Shaping an antibody against immunity protein 50

The starting design is an antibody Fv, a pair of heavy and light variable domains, set against one end of its target's chain and the strands nearby. That target is immunity protein 50 of a polymorphic toxin system from Pseudomonadota, possibly just one domain of it. All structures and binding outcomes here are computed; none has been measured.

Target sequence: MHFSTLLIHDATLSAIYVSWEAARCDIRLLPVGLPPHMLVFEGFTSIELPRRESWGPSSSVNSSAELKTGQFEIELQSGDTLRIEAAHWSFRPEVG

Starting design: VH: QVQLVQSGAEVKKPGSSVKVSCKASGGSFDEPLFGWVRQAPGQGLEWMGVISPVFGQTDYPQRFQGRVTITADESTATAYMELRSLRSDDTAVYYCARTILEEISSRGYGYWGQGTLVTVSS VL: DIQMTQSPSSLSASVGDRVTITCRASDMIRNFLNWYQHKPGEAPKLLIYSASNLHTGVPSRFSGSGSGTDFTLTINNLQPEDFATYYCQQGKKHPLSFGGGTKVEIK

Structure prediction before any mutation:
């Protein structure tokens, strides 16, 4: 299952949760027309979660891709880009 | 060999809807993305949207949001595109297309259906 | 949305010529750029994916180059079957978008 088949364009990012000891990064997304979902990265070895742009408290996803195996990018419409290096990912409804 | 076979040509009246089918064979149905592209007479190619069968997700250009619905039936390996509230400028050849698996992130469509002519006239 | 500008809109060439078509994106798309050939009455055919990779079955006289915003499709030793319309398409951001096309005609 390829990360690039996940269509999260225009999903609203509302929260990011990081468990350092579990090496887990959970991104809470509200996809267009769907209930909230969690995009979960497990076994992360690097996370970059910039929030530099001043244009609002939350952002919609502009694009997302796995550039190389285990190297993920989530570009926000604000201009910030989240970068995650992780072993596994999943996308599931929140509380399901 | 991957093949995409579309339903036949249709003649429709303004205000009606059309649903074009695209049956995939010769490859996996849930690994790639399936897109729909149309070409009106004398015009270039226009992207209408995409479906990810494995996640059941779709995405559409804003100009088509609310008028187009793309669906997939994994049991029959068939994708569908429904366009509602037809107008005369919706007359076009409609193609379904499937991404290559060598590099899914490219969003390159390596496999295309034969096209379905939809004519909208009073 | 990302606009794709192709040039020229048409060109005339002879068998054996080297033909160059350019495509410019209105925003950075890295190498997420694909090239298609389209003949009347046929479906489009993928030639090049990810800017420079030749799709299976495509003759080696076709090549692609570029990254970022500026891209080029080159056809060496033009053949009679190469007279067609060519489109670029960006794959970086939804909505996906095509260039306006370049019609390559026999001189």
């Amino acid at each position: 299952m390829h990360f690039s088949t996940l269509l999260i364009h225009d999903a609203t990012l509302s929260a990011i949760y990081v468990s350092w000891e579990a090496a887990r990064c959970d991104i809470r997304l509200l996809p267009v027309g769907l209930p909230p979902h969690m995009l979960v990265f497990e076994g992360f070895t690097s996370i970059e979660l910039p929030r530099r742009e001043s244009w609002g408290p939350s952002s919609s996803v502009n694009s997302s891709a796995e550039l190389k195996t285990g190297q993920f990018e989530i570009e926000l419409q604000s201009g910030d880009t989240l970068r995650i290096e992780a072993a596994h990912w999943s996308f599931r409804p929140e509380v399901g | 060999q991957v093949q995409l076979v579309q339903s036949g040509a249709e003649v429709k009246k303004p205000g009606s809807s059309v649903k074009v089918s695209c049956k995939a064979s010769g490859g996996s149905f849930d690994e790639p993305l399936f897109g729909w592209v149309r070409q009106a007479p004398g015009q270039g190619l226009e992207w209408m949207g995409v479906i990810s069968p494995v996640f059941g997700q779709t995405d559409y250009p804003q100009r088509f949001q609310g008028r187009v619905t793309i669906t997939a039936d994994e049991s029959t390996a068939t994708a569908y595109m429904e366009l509602r509230s037809l107008r005369s400028d919706d007359t076009a050849v409609y193609y379904c297309a499937r991404t290559i698996l060598e590099e899914i992130s490219s969003r390159g469509y390596g496999y295309w259906g034969q096209g379905t002519l939809v004519t909208v006239s009073s | 949305d990302i606009q794709m500008t192709q040039s020229p809109s048409s060109l005339s060439a002879s068998v054996g010529d080297r033909v160059t078509i350019t495509c410019r994106a209105s925003d950075m798309i890295r190498n997420f750029l694909n090239w298609y050939q389209h003949k009347p009455g046929e479906a489009p055919k993928l030639l090049i994916y990810s800017a420079s990779n030749l799709h299976t079955g495509v003759p080696s006289r076709f090549s692609g180059s570029g990254s970022g915003t500026d891209f080029t499709l080159t056809i060496n030793n033009l053949q009679p079957e190469d007279f067609a319309t060519y489109y670029c398409q960006q794959g970086k951001k939804h909505p996906l978008s095509f260039g306006g096309g370049t019609k390559v005609e026999i001189k």

Heavy and light chain residues carry the prefixes H: and L:, target residues have none, and numbering runs sequentially along each chain rather than following an antibody scheme.

The heavy chain holds the target's N-terminal stretch. In CDR-H2, H:Phe55 lies against Met1, Thr5, Leu6, Trp89 and Phe91, while H:Ser52 and H:Gln57 hydrogen bond to the backbone. H:Leu33 in CDR-H1 meets Thr5 and Leu7, and CDR-H3 reaches His2, Ser4 and Thr5. The light chain touches His9 and the strands, with salt bridges from L:Arg30 to Glu73 and L:Lys92 to Glu75. Each trial edits the running best, initially this design, and is compared with it.

1. H:Phe55Ile with L:His94Arg makes predicted binding much weaker. The phenylalanine in CDR-H2 covers a mostly hydrophobic patch that includes Met1, Leu6 and Phe91, and the histidine in CDR-L3 rests against His9. The variant cannot be placed reliably, so its contacts are unknown. Losing either ring could be responsible, and neither edit is kept.

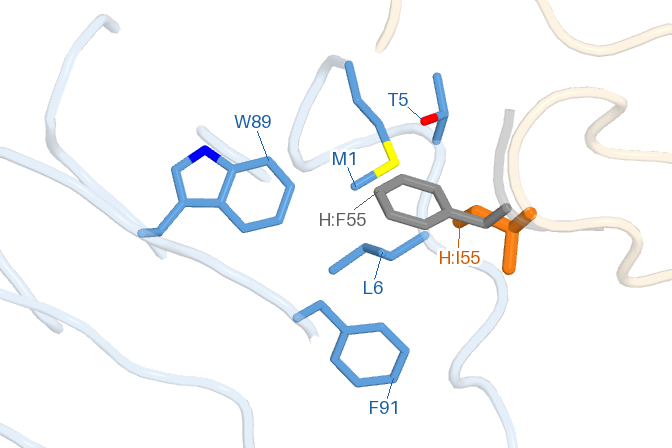
H:Phe55Ile beside Met1, Thr5, Leu6, Trp89 and Phe91, with the old side chain gray, the new one orange and target residues blue. The close-ups each come from a single predicted structure, whose polar contacts are dashed; some don't hold up in repeat predictions, and the text doesn't count them.

2. With H:Ser52Arg, the modelled interaction gets far weaker. This CDR-H2 serine hydrogen bonds to the Thr5 backbone and touches Leu7. No dependable pose emerges for the variant, but a long, charged arginine probably cannot fit so close to the target's main chain. The serine stays.

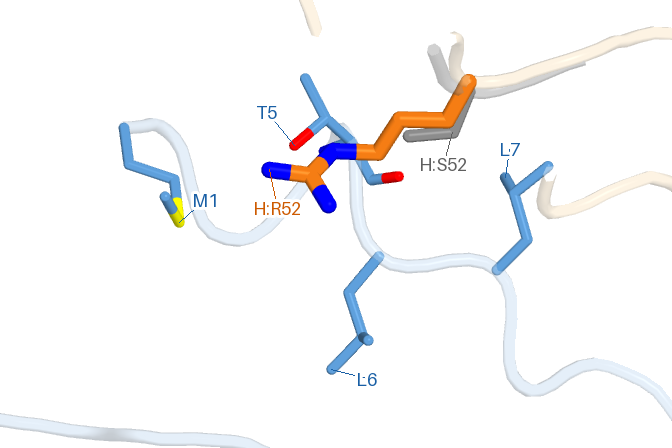
H:Ser52Arg near Met1, Thr5, Leu6 and Leu7, with the variant laid onto the earlier design's pose.

3. Pairing H:Ile104Thr with H:Arg107Tyr in CDR-H3 leaves predicted affinity about the same. The isoleucine's contacts with His2, Ser4 and Thr5 give way to a threonine grazing Glu66 and Leu67. The tyrosine only brushes Ser4, Leu6 and Leu7, without arginine's bond to the Ser4 backbone. New backbone hydrogen bonds, H:Glu31 to Thr5 and H:Glu102 to His2, may compensate. The pair is set aside.

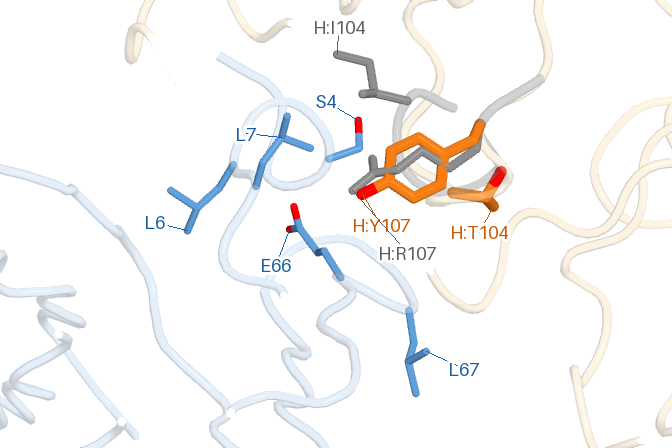
H:Ile104Thr and H:Arg107Tyr with Ser4, Leu6, Leu7, Glu66 and Leu67, the old binder laid onto the new pose.

4. H:Ser105Lys brings no real change in predicted binding. Where this CDR-H3 serine skims Ser4, lysine reaches Leu67, lying against it and bonding to its backbone. The cost of pinning down a flexible side chain may cancel that gain, and the starting design remains the running best.

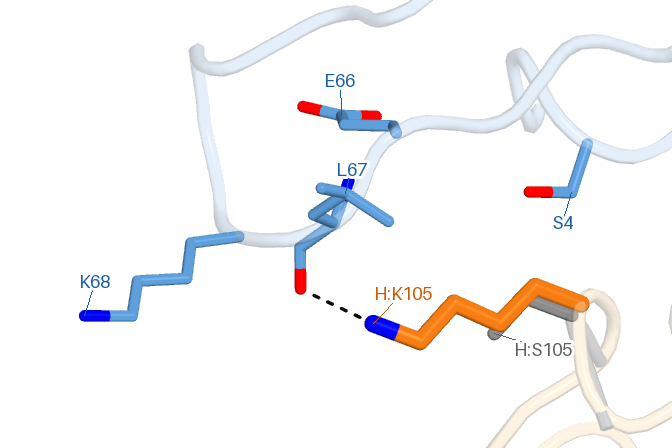
H:Ser105Lys among Ser4, Glu66, Leu67 and Lys68.

5. Predicted affinity is lower with H:Val54Leu. The valine in CDR-H2 sits against Met1, and the leucine variant's position on the target is uncertain. Both residues are hydrophobic, so leucine's extra length or different branching may be the difficulty. The edit is dropped.

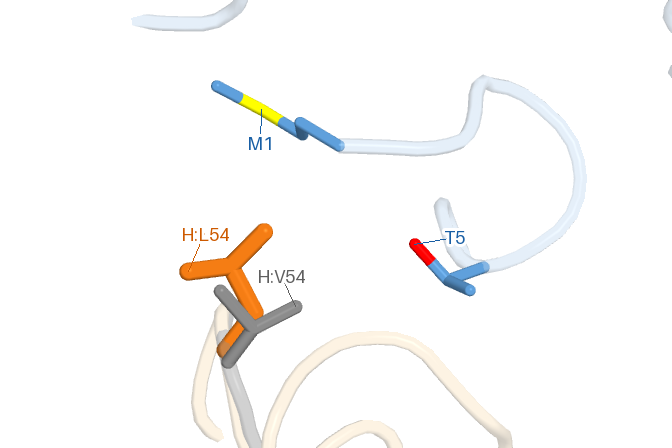
H:Val54Leu next to Met1 and Thr5.

6. L:Lys93Thr makes the modelled interaction stronger. The CDR-L3 lysine hydrogen bonds to Asn62, whereas threonine makes only glancing contact with His9, Asn62, Ser63 and Glu75. Elsewhere, L:Phe32 gains contact with Leu67 and H:Asp59 loses its bond to His9. These changes do not clearly explain the gain, though a compact residue may let the loop settle better. This becomes the running best.

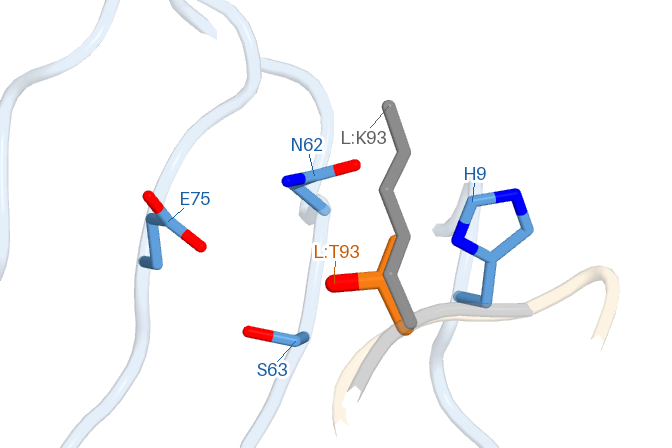
L:Lys93Thr with His9, Asn62, Ser63 and Glu75.

7. When H:Asp59Leu and H:Leu101Tyr go in together, predicted binding is stronger. In CDR-H2, aspartate touches His9, while leucine meets both His9 and Leu7. The swap also removes a negative charge that sat near Asp10 in the starting design. In CDR-H3, the old leucine has no lasting target contact and the tyrosine just grazes His2. H:Val50 now meets Leu7 too, and H:Arg107 adds a bond to the Ser64 backbone. Better hydrophobic cover for Leu7 is a plausible reason, but the edits' shares cannot be separated. Both carry forward.

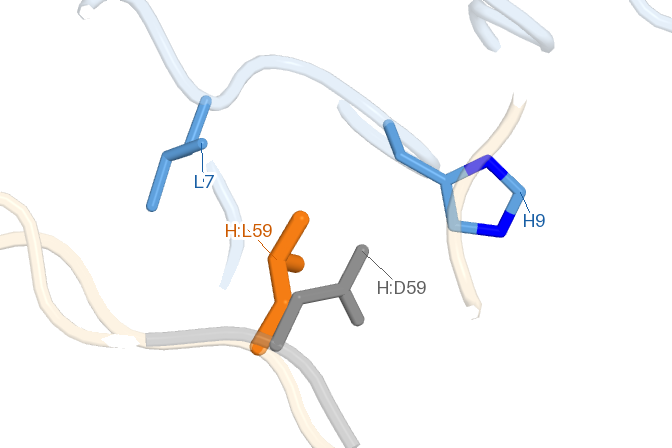
H:Asp59Leu beside Leu7 and His9.

8. Under H:Leu59Thr, predicted affinity is much lower. The shorter, more polar threonine loses His9 and hardly reaches Leu7, and a new bond from H:Ser105 to Ser4 does not make up for it. This suggests that the position needs enough hydrophobic length to span both target residues. Leucine is retained.

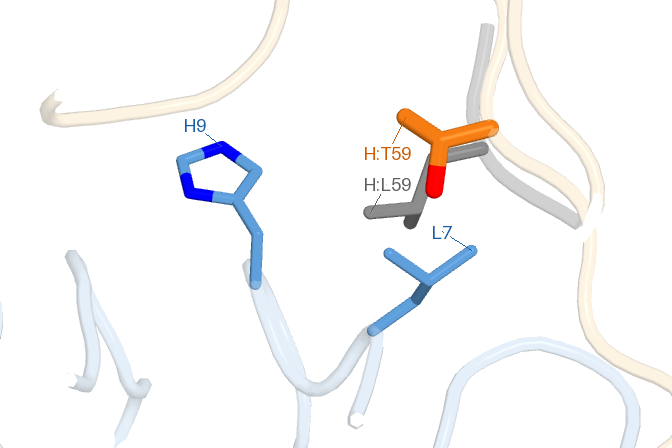
H:Leu59Thr beside Leu7 and His9.

9. The modelled interaction gets much weaker with L:Thr93Trp. In the running best, the threonine has settled against Asn62, while the tryptophan variant yields no trustworthy pose. This polar spot accepts a flexible lysine and does better with threonine, so a broad, rigid ring probably crowds it. Threonine stays.

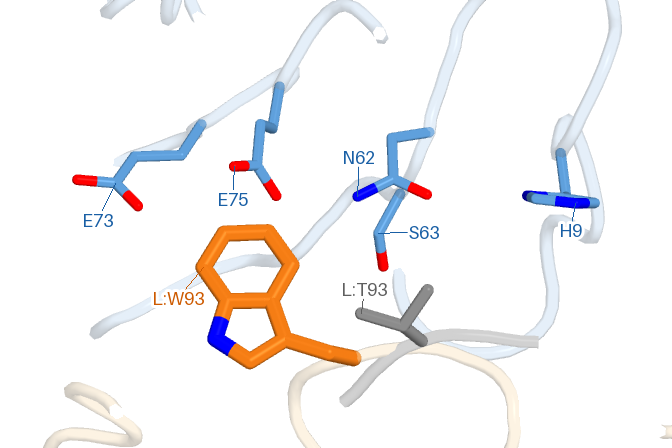
L:Thr93Trp near His9, Asn62, Ser63, Glu73 and Glu75.

10. H:Ser52Asn plus L:His94Tyr gives higher predicted affinity. Asparagine keeps serine's bond to the Thr5 backbone and its contact with Leu7. Tyrosine keeps histidine's contact and backbone bond with His9, and extends to Leu7 as well. H:Pro32 also comes against Met1 and Thr5, though H:Phe55 lets go of Thr5. Enclosing Leu7 further may be what helps, but neither edit is tested alone. Both join the running best.

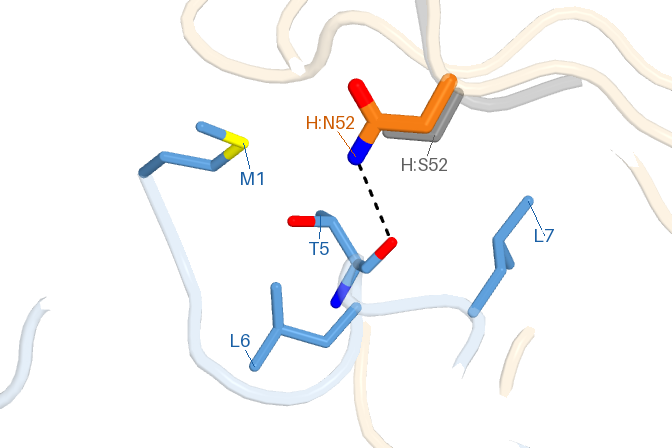
H:Ser52Asn with Met1, Thr5, Leu6 and Leu7.

11. After L:Arg30Tyr, predicted binding is weaker. The CDR-L1 arginine touches Leu67 and forms a salt bridge with Glu73, although it sits near the like charge of Arg83. Tyrosine still meets Leu67 and hydrogen bonds to Glu73. The charge pair seems worth more than a neutral bond and relief from that repulsion, and arginine remains.

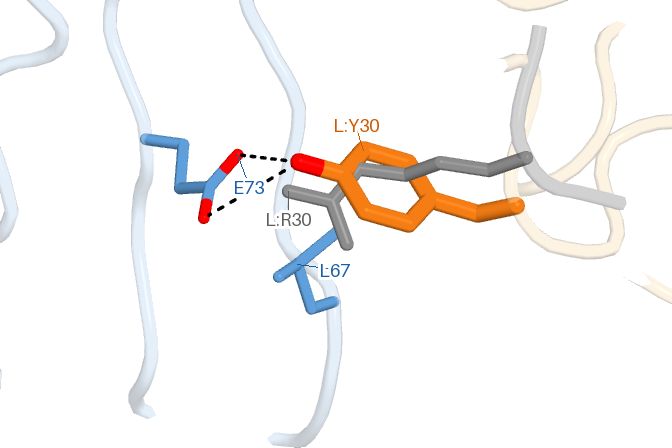
L:Arg30Tyr facing Leu67 and Glu73.

12. With H:Gln57Met, the modelled interaction gets stronger. The CDR-H2 glutamine touches Leu7 and bonds to its backbone. Methionine gives up that bond but lies against Leu7, Ile8, Pro31, Leu34 and Phe91. A flexible, nonpolar side chain appears to suit this hydrophobic hollow better than an amide. H:Asp30 also gains a backbone bond with His2, while H:Phe55 loses Trp89. The edit is carried forward.

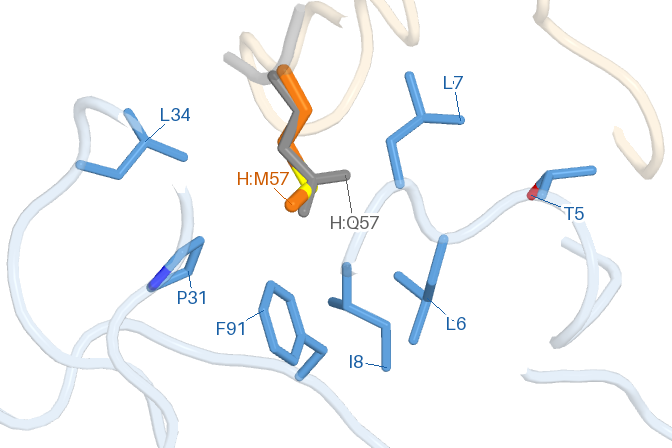
H:Gln57Met among Thr5, Leu6, Leu7, Ile8, Pro31, Leu34 and Phe91.

13. Combining H:Phe55Glu and H:Gly56Val in CDR-H2 leaves predicted affinity far lower. Glutamate keeps Met1 but loses phenylalanine's contacts with Leu6 and Phe91, and valine loses glycine's faint touch on Leu34. H:Asp30 and H:Pro32 also release the target's N-terminus. A charge beside a hydrophobic patch could be to blame, as could a loop distorted by losing its glycine. Neither edit is kept.

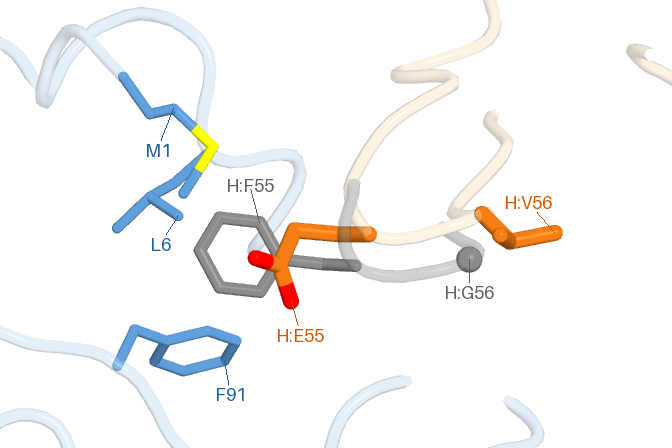
H:Phe55Glu and H:Gly56Val, shown with Met1, Leu6 and Phe91.

14. H:Val50Thr results in weaker predicted binding. Both side chains touch Leu7 from CDR-H2 and have nearly the same shape, but threonine swaps a methyl for a hydroxyl, probably a poorer neighbour for leucine. H:Asp30 loses its bonds to Met1 and His2, and H:Pro32 slips off Met1. The running best keeps valine.

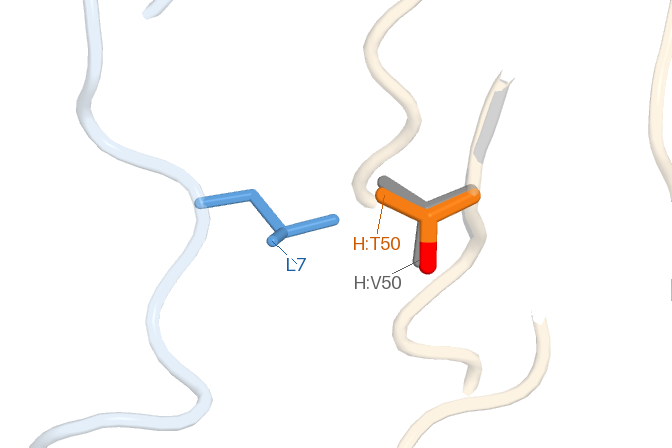
H:Val50Thr against Leu7.

15. On its own, H:Arg107Tyr makes the modelled interaction much weaker. The CDR-H3 arginine bonds to the backbones of Ser4 and Ser64, bridging separate parts of the target. Tyrosine holds Ser4 but not Ser64, and the H:Asp30 and H:Pro32 contacts at the N-terminus disappear. The same edit made little difference in trial 3, where it came with H:Ile104Thr and the running best had no Ser64 bond to lose, so its cost seems to depend on context. Arginine stays.

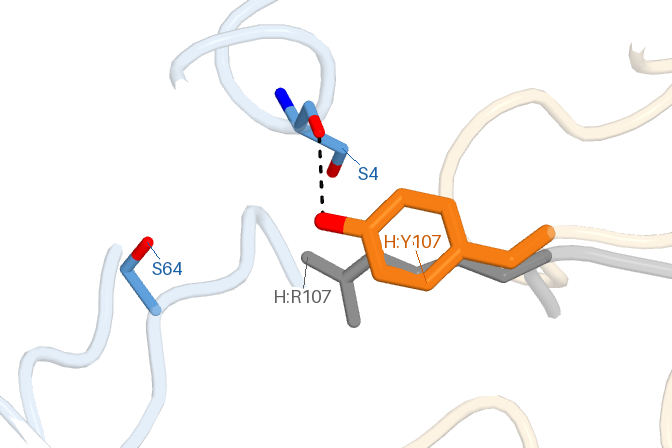
H:Arg107Tyr with Ser4 and Ser64.

The best design overall comes from trial 12 and carries H:Ser52Asn, H:Gln57Met, H:Asp59Leu, H:Leu101Tyr, L:Lys93Thr and L:His94Tyr. Its predicted binding is far stronger than the starting design's, and its interface is modelled with confidence.

Final design: VH: QVQLVQSGAEVKKPGSSVKVSCKASGGSFDEPLFGWVRQAPGQGLEWMGVINPVFGMTLYPQRFQGRVTITADESTATAYMELRSLRSDDTAVYYCARTIYEEISSRGYGYWGQGTLVTVSS VL: DIQMTQSPSSLSASVGDRVTITCRASDMIRNFLNWYQHKPGEAPKLLIYSASNLHTGVPSRFSGSGSGTDFTLTINNLQPEDFATYYCQQGKTYPLSFGGGTKVEIK

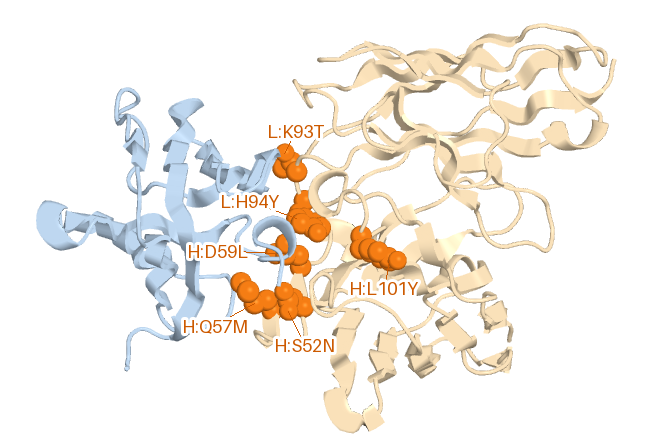
The whole final complex, with the target pale blue, the binder pale orange and the side chains that differ from the start as orange spheres.

For this target, the predictions favor a largely hydrophobic cradle around Leu7, formed by H:Leu33, H:Val50, H:Met57, H:Leu59 and L:Tyr94. Position H:57 does well with a flexible, nonpolar side chain that reaches on to Ile8, Pro31, Leu34 and Phe91, and H:59 with one long enough to meet His9. Around Met1, the predictions favor keeping H:Val54 and H:Phe55, although the phenylalanine was only ever changed alongside another residue.

The favored polar contacts are a small hydrogen-bonding residue at H:52 for the Thr5 backbone, arginine at H:107 to join Ser4 and Ser64, and a positive charge at L:30 for Glu73. L:93 does best with compact threonine beside Asn62, while the untested L:Lys92 keeps its salt bridge with Glu75. The predictions argue against bulk at H:52 and L:93, a longer side chain at H:54, threonine at H:50 or H:59, and tyrosine in place of the arginines at L:30 and H:107 in this interface.